# Designing a minibinder against a Phytophthora oxidoreductase domain

A glutamate sits among mostly hydrophobic strands and loops on the target, an NADP-dependent oxidoreductase domain-containing protein from Phytophthora. A 94-residue minibinder is modelled against this site. All structures and effects described here are computed predictions, unverified by experiment.

Target: MQTEGILRDIGVSNFGELHLQRLAETWRVKPAVNQVELHPWLARADTVKYCEEQGIIMEAYSPLARAQKMHDRTLKLIASEVGATSAQVLIAWSLAKGFVALPKSVTESRIKENLEAAKLELTSEQMEKLNGLDTYFVTAWDPVKDHAV

Starting binder: SVSDKEIEDLLNIVRRFAKENGLTATAEEIIRKGDRVIILLKFRSEKSSEEIYFTMLYSKKLDVAAGQSADGNALLVVRDGEVTLILREDLRRQ

Predicted complex (target, then binder):
Amino acid sequence: MQTEGILRDIGVSNFGELHLQRLAETWRVKPAVNQVELHPWLARADTVKYCEEQGIIMEAYSPLARAQKMHDRTLKLIASEVGATSAQVLIAWSLAKGFVALPKSVTESRIKENLEAAKLELTSEQMEKLNGLDTYFVTAWDPVKDHAV
Amino acid sequence: SVSDKEIEDLLNIVRRFAKENGLTATAEEIIRKGDRVIILLKFRSEKSSEEIYFTMLYSKKLDVAAGQSADGNALLVVRDGEVTLILREDLRRQ
Repeated sequence: MQTEGILRDIGVSNFGELHLQRLAETWRVKPAVNQVELHPWLARADTVKYCEEQGIIMEAYSPLARAQKMHDRTLKLIASEVGATSAQVLIAWSLAKGFVALPKSVTESRIKENLEAAKLELTSEQMEKLNGLDTYFVTAWDPVKDHAV
Repeated sequence: SVSDKEIEDLLNIVRRFAKENGLTATAEEIIRKGDRVIILLKFRSEKSSEEIYFTMLYSKKLDVAAGQSADGNALLVVRDGEVTLILREDLRRQ
């Protein structure tokens, strides 16, 4: 298939470093985005604050914690309170924190379903309860966590 | 909050980028959340009619927009009137 330049560029495999300085080399100015694992159990408050002060948008990698915390009672209670799924609550939490945070989707219907979470409004009390879940839970081995920020 | 003009200015930057690359960009959904806006973008090839979705977040506070392709393999950044596309594999392997 003849592809557009964007589609061909998406297929090229050479990534830069995940470090903020490599992203800055791409834009020739301070990086605009910092991608790290983020969800209520790994909220990285100090990193988020630093990036906000520097004008850097956070992008949540694994915003659903790879489904490893779907049993959490606080999460399930809030999902019931707002009439949404636990996944939608997690997405809404990330978006409320100002993170780019939509899970991967291959179908238009799933993409639009994930966007329904963006319309969800969590109360300050619900956000405080979710913020209280932070236990530095990493979904994969991460022996060198702070070098990227 | 983000004004209609601020959103339209952002979309015009994206549309110009798309046109320069043989694409049509459409804002399929616009969701306002205070000083932020979430936009579902669809890029459609003018030649092949293939489509790809990006979800983009604009922060008025930071005056930057950042987006991710729906398959998770690309990042889109809009800053200072310029659009930059970054492949996720390139970020991890360099």

Each mutant is built from and compared with the template, the best design so far. Mutations always belong to the binder.

## 1. E89L+R93K

Problem: Does E89L+R93K leave predicted binding better or worse than the starting template's?

Solution: Worse. Both loop positions lack steady target contacts before and after, so contacts do not explain the decline.

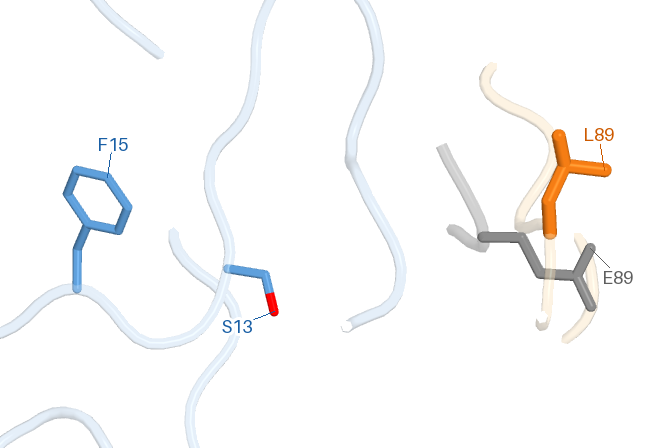
E89L near target S13 and F15, with old side chains gray, new ones orange and target residues blue throughout the close-ups. Each close-up shows one of several predicted models, with close polar atoms joined by dashes; some don't hold up in repeat predictions, and the text doesn't count them.

## 2. Y53L+R88S

Problem: Could Y53L+R88S boost predicted affinity?

Solution: No, it likely stays level. Binder Y53 hydrogen-bonds to target E108 and packs against it and I111, whereas leucine only grazes I111. Serine gives up binder R88's salt bridge to target E59, and the pose shifts. Neither polar contact seems essential.

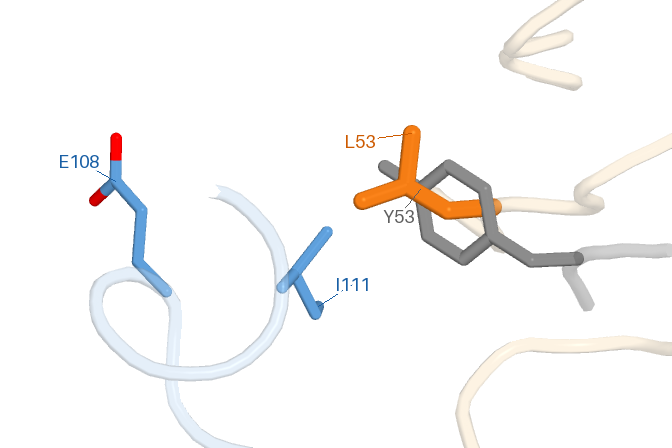
Y53L with target E108 and I111.

## 3. L57K+Q94R

Problem: Can the L57K+Q94R mutant out-bind the template in the model?

Solution: No, it falls far short, with no reliable pose. Binder L57 lies on a strand, lightly touching target I57, L95, G98, F99 and V100, while binder Q94 brushes target N14. Burying lysine's charge in that nonpolar patch is a plausible cause, though the mutations are not separated.

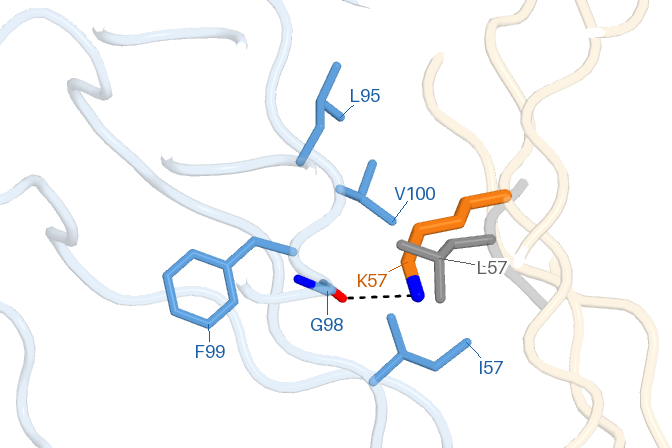
L57K with target I57, L95, G98, F99 and V100.

## 4. V77L+Q94N

Problem: Is V77L+Q94N predicted to improve or weaken binding?

Solution: Weaken it. The longer strand residue at binder 77 keeps target A32 and reaches I10, while the shorter N94 loses its slight touch on target N14. The pose shifts, and binder R36 loses its hydrogen bond to the backbone of target A96, which may outweigh the added packing.

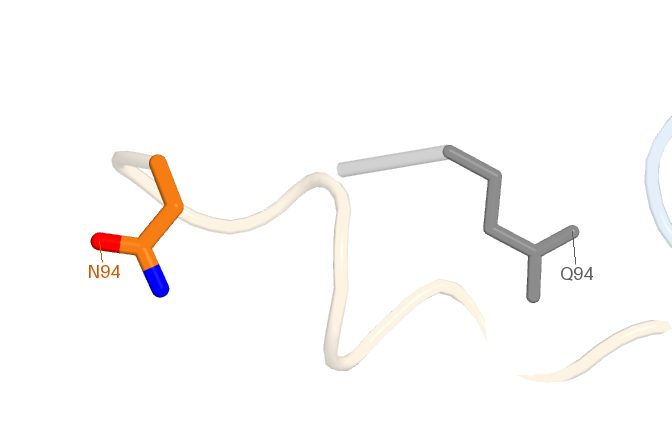
Q94N, with the old binder laid onto the new pose and no target residue close enough to draw.

## 5. E29I+E50Y

Problem: Could E29I+E50Y raise the computed affinity?

Solution: No, it likely holds steady. Binder E29, on the first strand, forms a salt bridge with target K119 but sits near the like charge of E116. Isoleucine trades both for packing on target K112 and L115, and in the shifted pose binder E28 pairs with K112. These changes may cancel. Binder position 50 makes no steady contact either way.

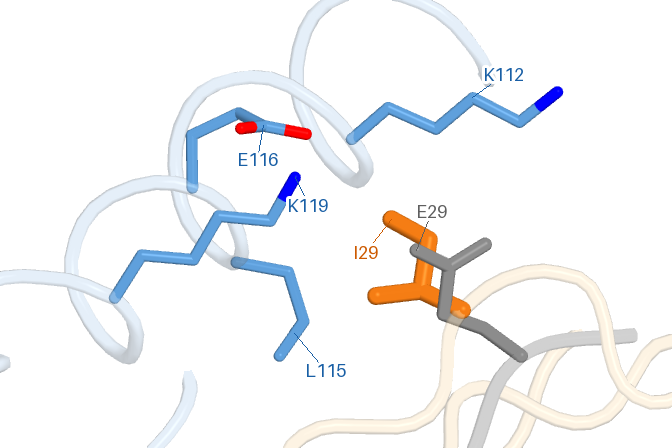
E29I with target K112, L115, E116 and K119.

## 6. L91G+Q94L

Problem: Can L91G+Q94L beat the template's predicted binding?

Solution: No, it ties. Neither new tail residue holds the target, and the originals offer only binder Q94's light touch on target N14. As the pose shifts, binder R79 gains a hydrogen bond to the backbone of target P31, without evident benefit.

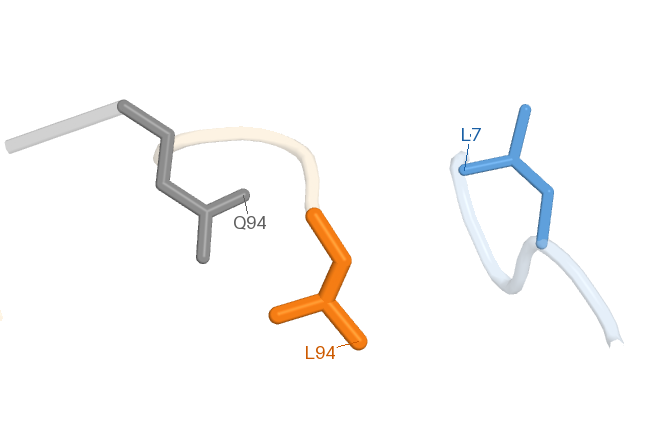
Q94L near target L7, with the old binder laid onto the new pose.

## 7. L87F+E89Q

Problem: Is modelled binding better or worse with L87F+E89Q?

Solution: Neither; it looks about equal. The pose moves, but the added ring at the end of the last strand and the neutral amide in the following loop find no lasting target partner, just like their predecessors.

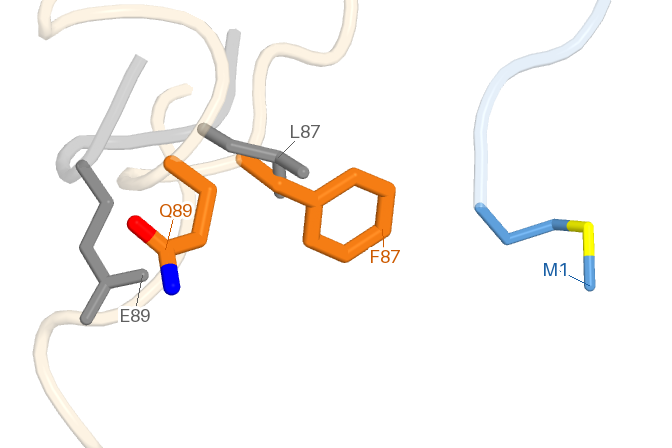
L87F+E89Q near target M1, with the old binder laid onto the new pose.

## 8. S45D+D90E

Problem: Could S45D+D90E strengthen predicted binding?

Solution: No, it likely stays level. One mutation adds a charge to the second strand and the other lengthens an acid in the tail, but neither position engages the target before or after.

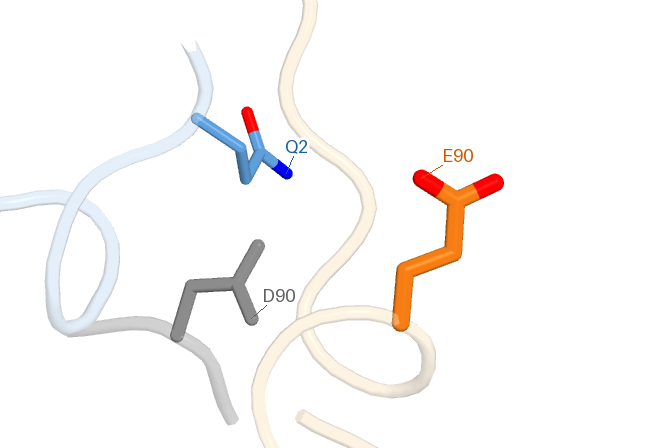
D90E near target Q2, with the old binder laid onto the new pose.

## 9. T55F+L62M

Problem: Can T55F+L62M out-bind the template in the model?

Solution: Yes, by a wide margin. On the third strand, binder T55 packs only against target L102, while phenylalanine also reaches I111, N114 and L115. In the nearby loop, methionine keeps binder L62's contacts with target G55 and I57 and adds E52 and I56.

The pose shifts, bringing binder I38 onto target A118, easing like-charge contacts at binder E28 and E29, and breaking binder Y53's hydrogen bond. Fuller hydrophobic packing probably explains the gain, though neither mutation can claim it alone. This mutant becomes the template.

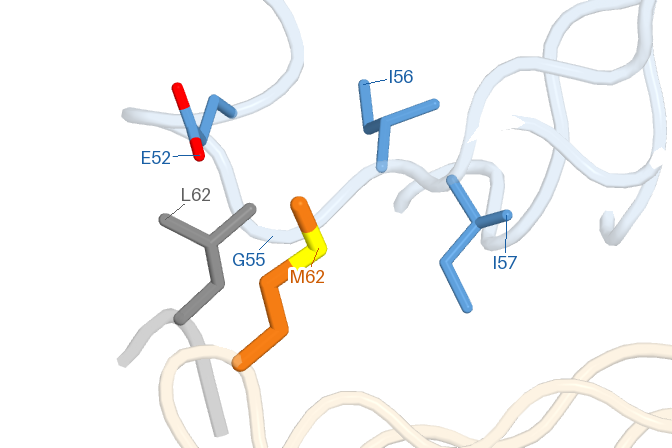
L62M with target E52, G55, I56 and I57.

## 10. K61F+Q68S

Problem: Does K61F+Q68S leave predicted binding stronger or weaker than the new template's?

Solution: Neither; it looks about equal. Binder K61's loop loses its salt bridge to target E52, which phenylalanine only skims. On the fourth strand, serine replaces binder Q68's faint contacts with a hydrogen bond to target E59. One polar contact may compensate for the other.

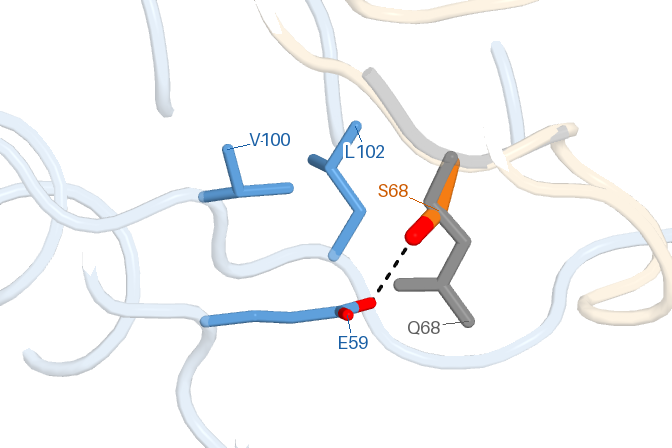
Q68S with target E59, V100 and L102.

## 11. R36L+V64M

Problem: Could R36L+V64M boost modelled affinity?

Solution: No, it likely stays put. Leucine keeps binder R36's packing on target G98 but cannot make its salt bridge to E52 or hydrogen bond to the A96 backbone. Methionine at binder 64, on the fourth strand, extends from target I57 to A32, perhaps offsetting those losses.

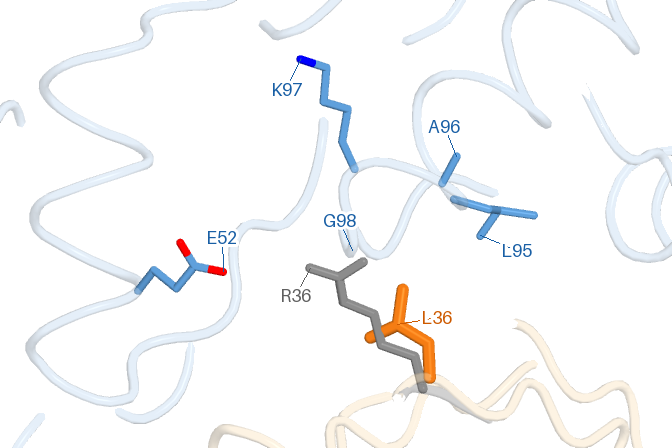
R36L with target E52, A96 and G98.

## 12. R32K+R79A

Problem: Can R32K+R79A surpass the template's predicted binding?

Solution: No, it falls short. Binder R79, on the fifth strand, hydrogen-bonds to the backbone of target K30 and packs on A32; alanine does neither. Binder R32 loses only a glancing contact with target E121, making R79A the likelier cause.

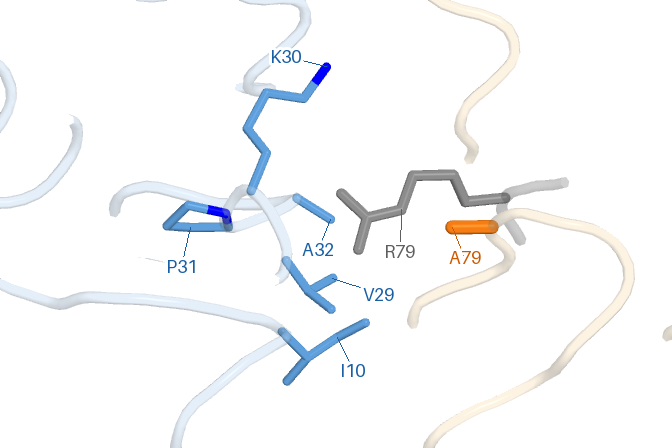
R79A with target K30, P31 and A32.

## 13. E29Q+N73D

Problem: Is binding expected to be better or worse with E29Q+N73D?

Solution: Worse. Glutamine keeps binder E29's packing on target L115 but loses the K119 salt bridge, and binder V77 slips off target A32. Binder loop position 73 has no steady contact. Losing the bridge may matter here because, unlike with E29I on the earlier template, no new contacts replace it.

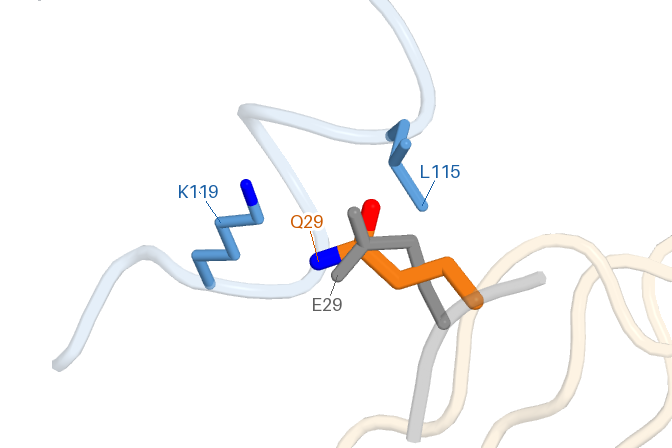
E29Q with target L115 and K119.

## 14. V64M+R88E

Problem: Could V64M+R88E increase predicted affinity?

Solution: Yes, it likely does. Binder M64 again spans target A32 and I57. Binder E88 exchanges arginine's salt bridge to target E59 for an unfavorable like-charge approach, but hydrogen-bonds to target Q35. Binder Q68 now hydrogen-bonds to target E59 and the L102 backbone, and binder L91 settles on target G11, although binder M62 leaves target E52.

The new contacts apparently outweigh the repulsion. V64M ties when paired with R36L, so its own share remains uncertain. Both mutations enter the template.

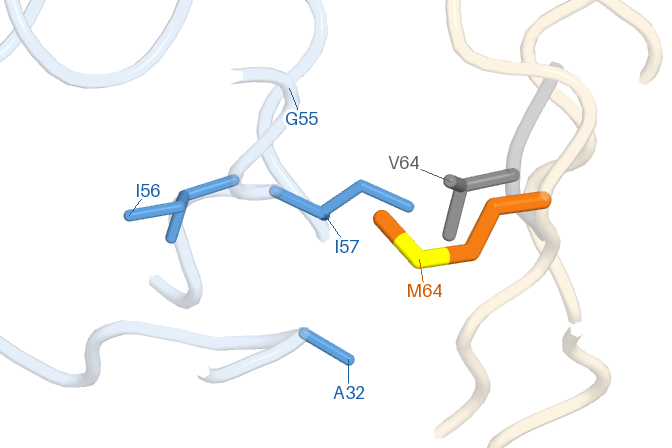
V64M with target A32, G55, I56 and I57.

## 15. Y53W+R79Y

Problem: Can Y53W+R79Y out-bind this template in the model?

Solution: No, it falls behind. Tyrosine loses binder R79's hydrogen bonds to the backbones of target D9 and K30, along with its A32 packing. Binder W53 adds target E108 to its I111 contact, while binder F55 trades target I111 and N114 for L95. Both replacements of R79 accompany a decline, suggesting that arginine's reach and hydrogen-bond donors matter.

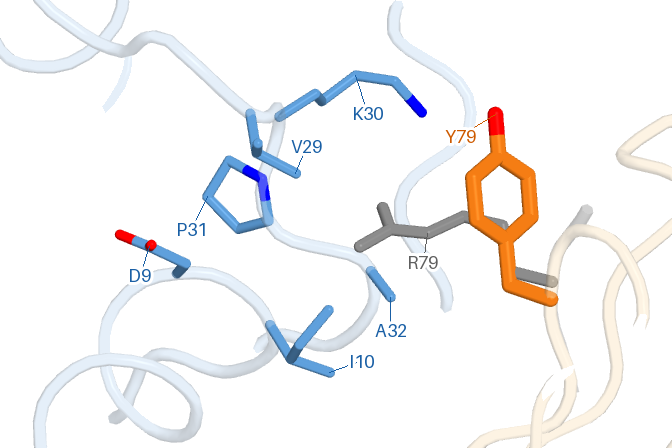
R79Y with target D9, K30 and A32.

## 16. Q68D+L75K

Problem: Does Q68D+L75K make predicted binding better or worse?

Solution: Worse. Aspartate loses binder Q68's hydrogen bonds and packing and places a negative charge beside target E59. Binder K75 forms a salt bridge with E59 but surrenders leucine's packing on target V33. Binder E88 also loses target Q35. Neutral glutamine and serine can donate a hydrogen bond to E59, so they probably suit position 68 better than an acid.

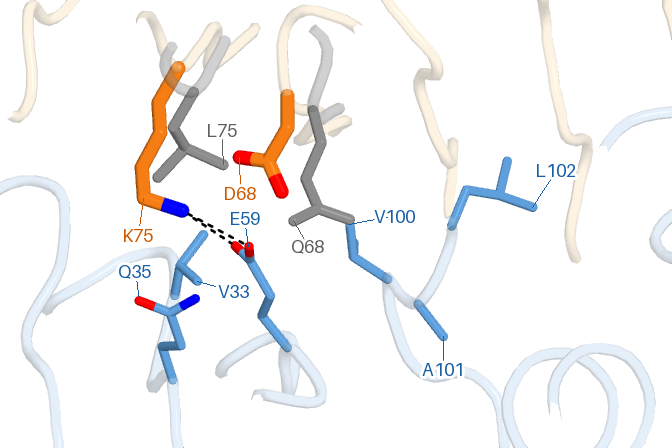
Q68D+L75K with target V33, Q35, E59, V100 and L102.

## 17. L87P+D90A

Problem: Could L87P+D90A boost computed affinity?

Solution: Yes, it likely does. Binder position 87 still makes no steady contact, and position 90 merely brushes target R8 instead of L7. Further along, however, binder L91 gains packing on target S13, and binder R92 forms a backbone hydrogen bond with target G11. Binder F55 exchanges target I111 and N114 for L95, and binder L75 leaves target V33.

The effect seems indirect: proline's rigidity or the loss of aspartate's charge may help the tail lie along the target. Both mutations are kept.

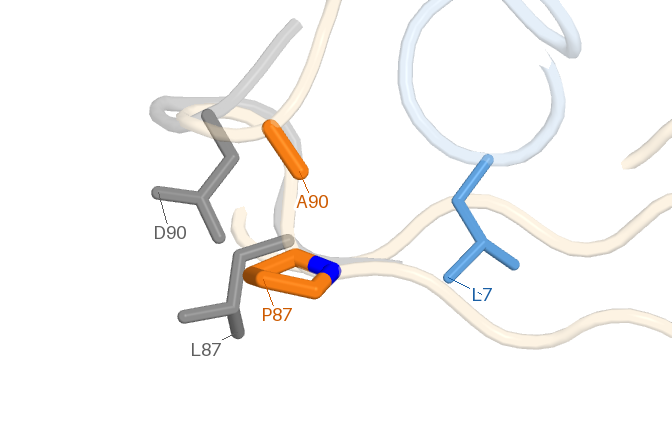
L87P+D90A near target L7, with the mutated binder side chains shown.

## What this target wants

The best design carries T55F+L62M+V64M+L87P+R88E+D90A. It is predicted to bind far better than the starting binder, with a confidently modelled interface.

Final binder: SVSDKEIEDLLNIVRRFAKENGLTATAEEIIRKGDRVIILLKFRSEKSSEEIYFFMLYSKKMDMAAGQSADGNALLVVRDGEVTLIPEEALRRQ

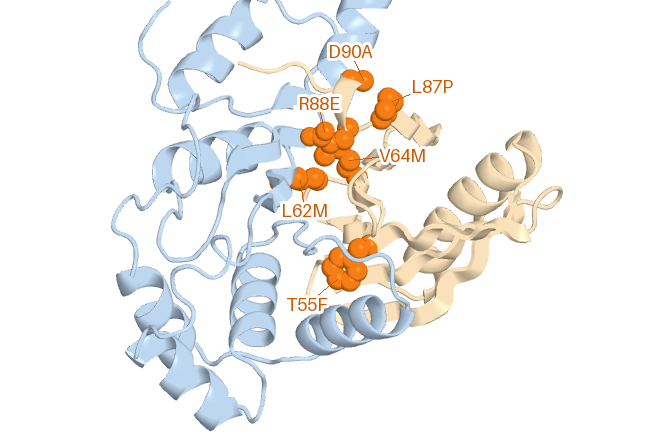
The final complex, with the target pale blue, the binder pale orange and side chains that differ from the start as orange spheres.

The predictions favor broad hydrophobic coverage. Binder F55, I31, I38, L40 and Y53 together cover target L95, L102, I111, L115 and A118. Binder M62 and M64 lay long, flexible side chains over target I57, and binder L57 rests on target G98.

Around this core, they favor well-placed polar groups: an acid at binder 29 for target K119, lysine at 33 for target E121, a neutral donor at 68 for target E59, and arginine at 79 for the target K30 backbone. Binder residues 91–94 extend the interface along target G11–F15, partly through backbone hydrogen bonds.

The predictions argue against lysine at binder 57, aspartate at 68, and alanine or tyrosine at 79, although each is tested only alongside another mutation. Changes at positions without target contacts mostly bring no predicted gain, unless they help a neighboring segment reach the target.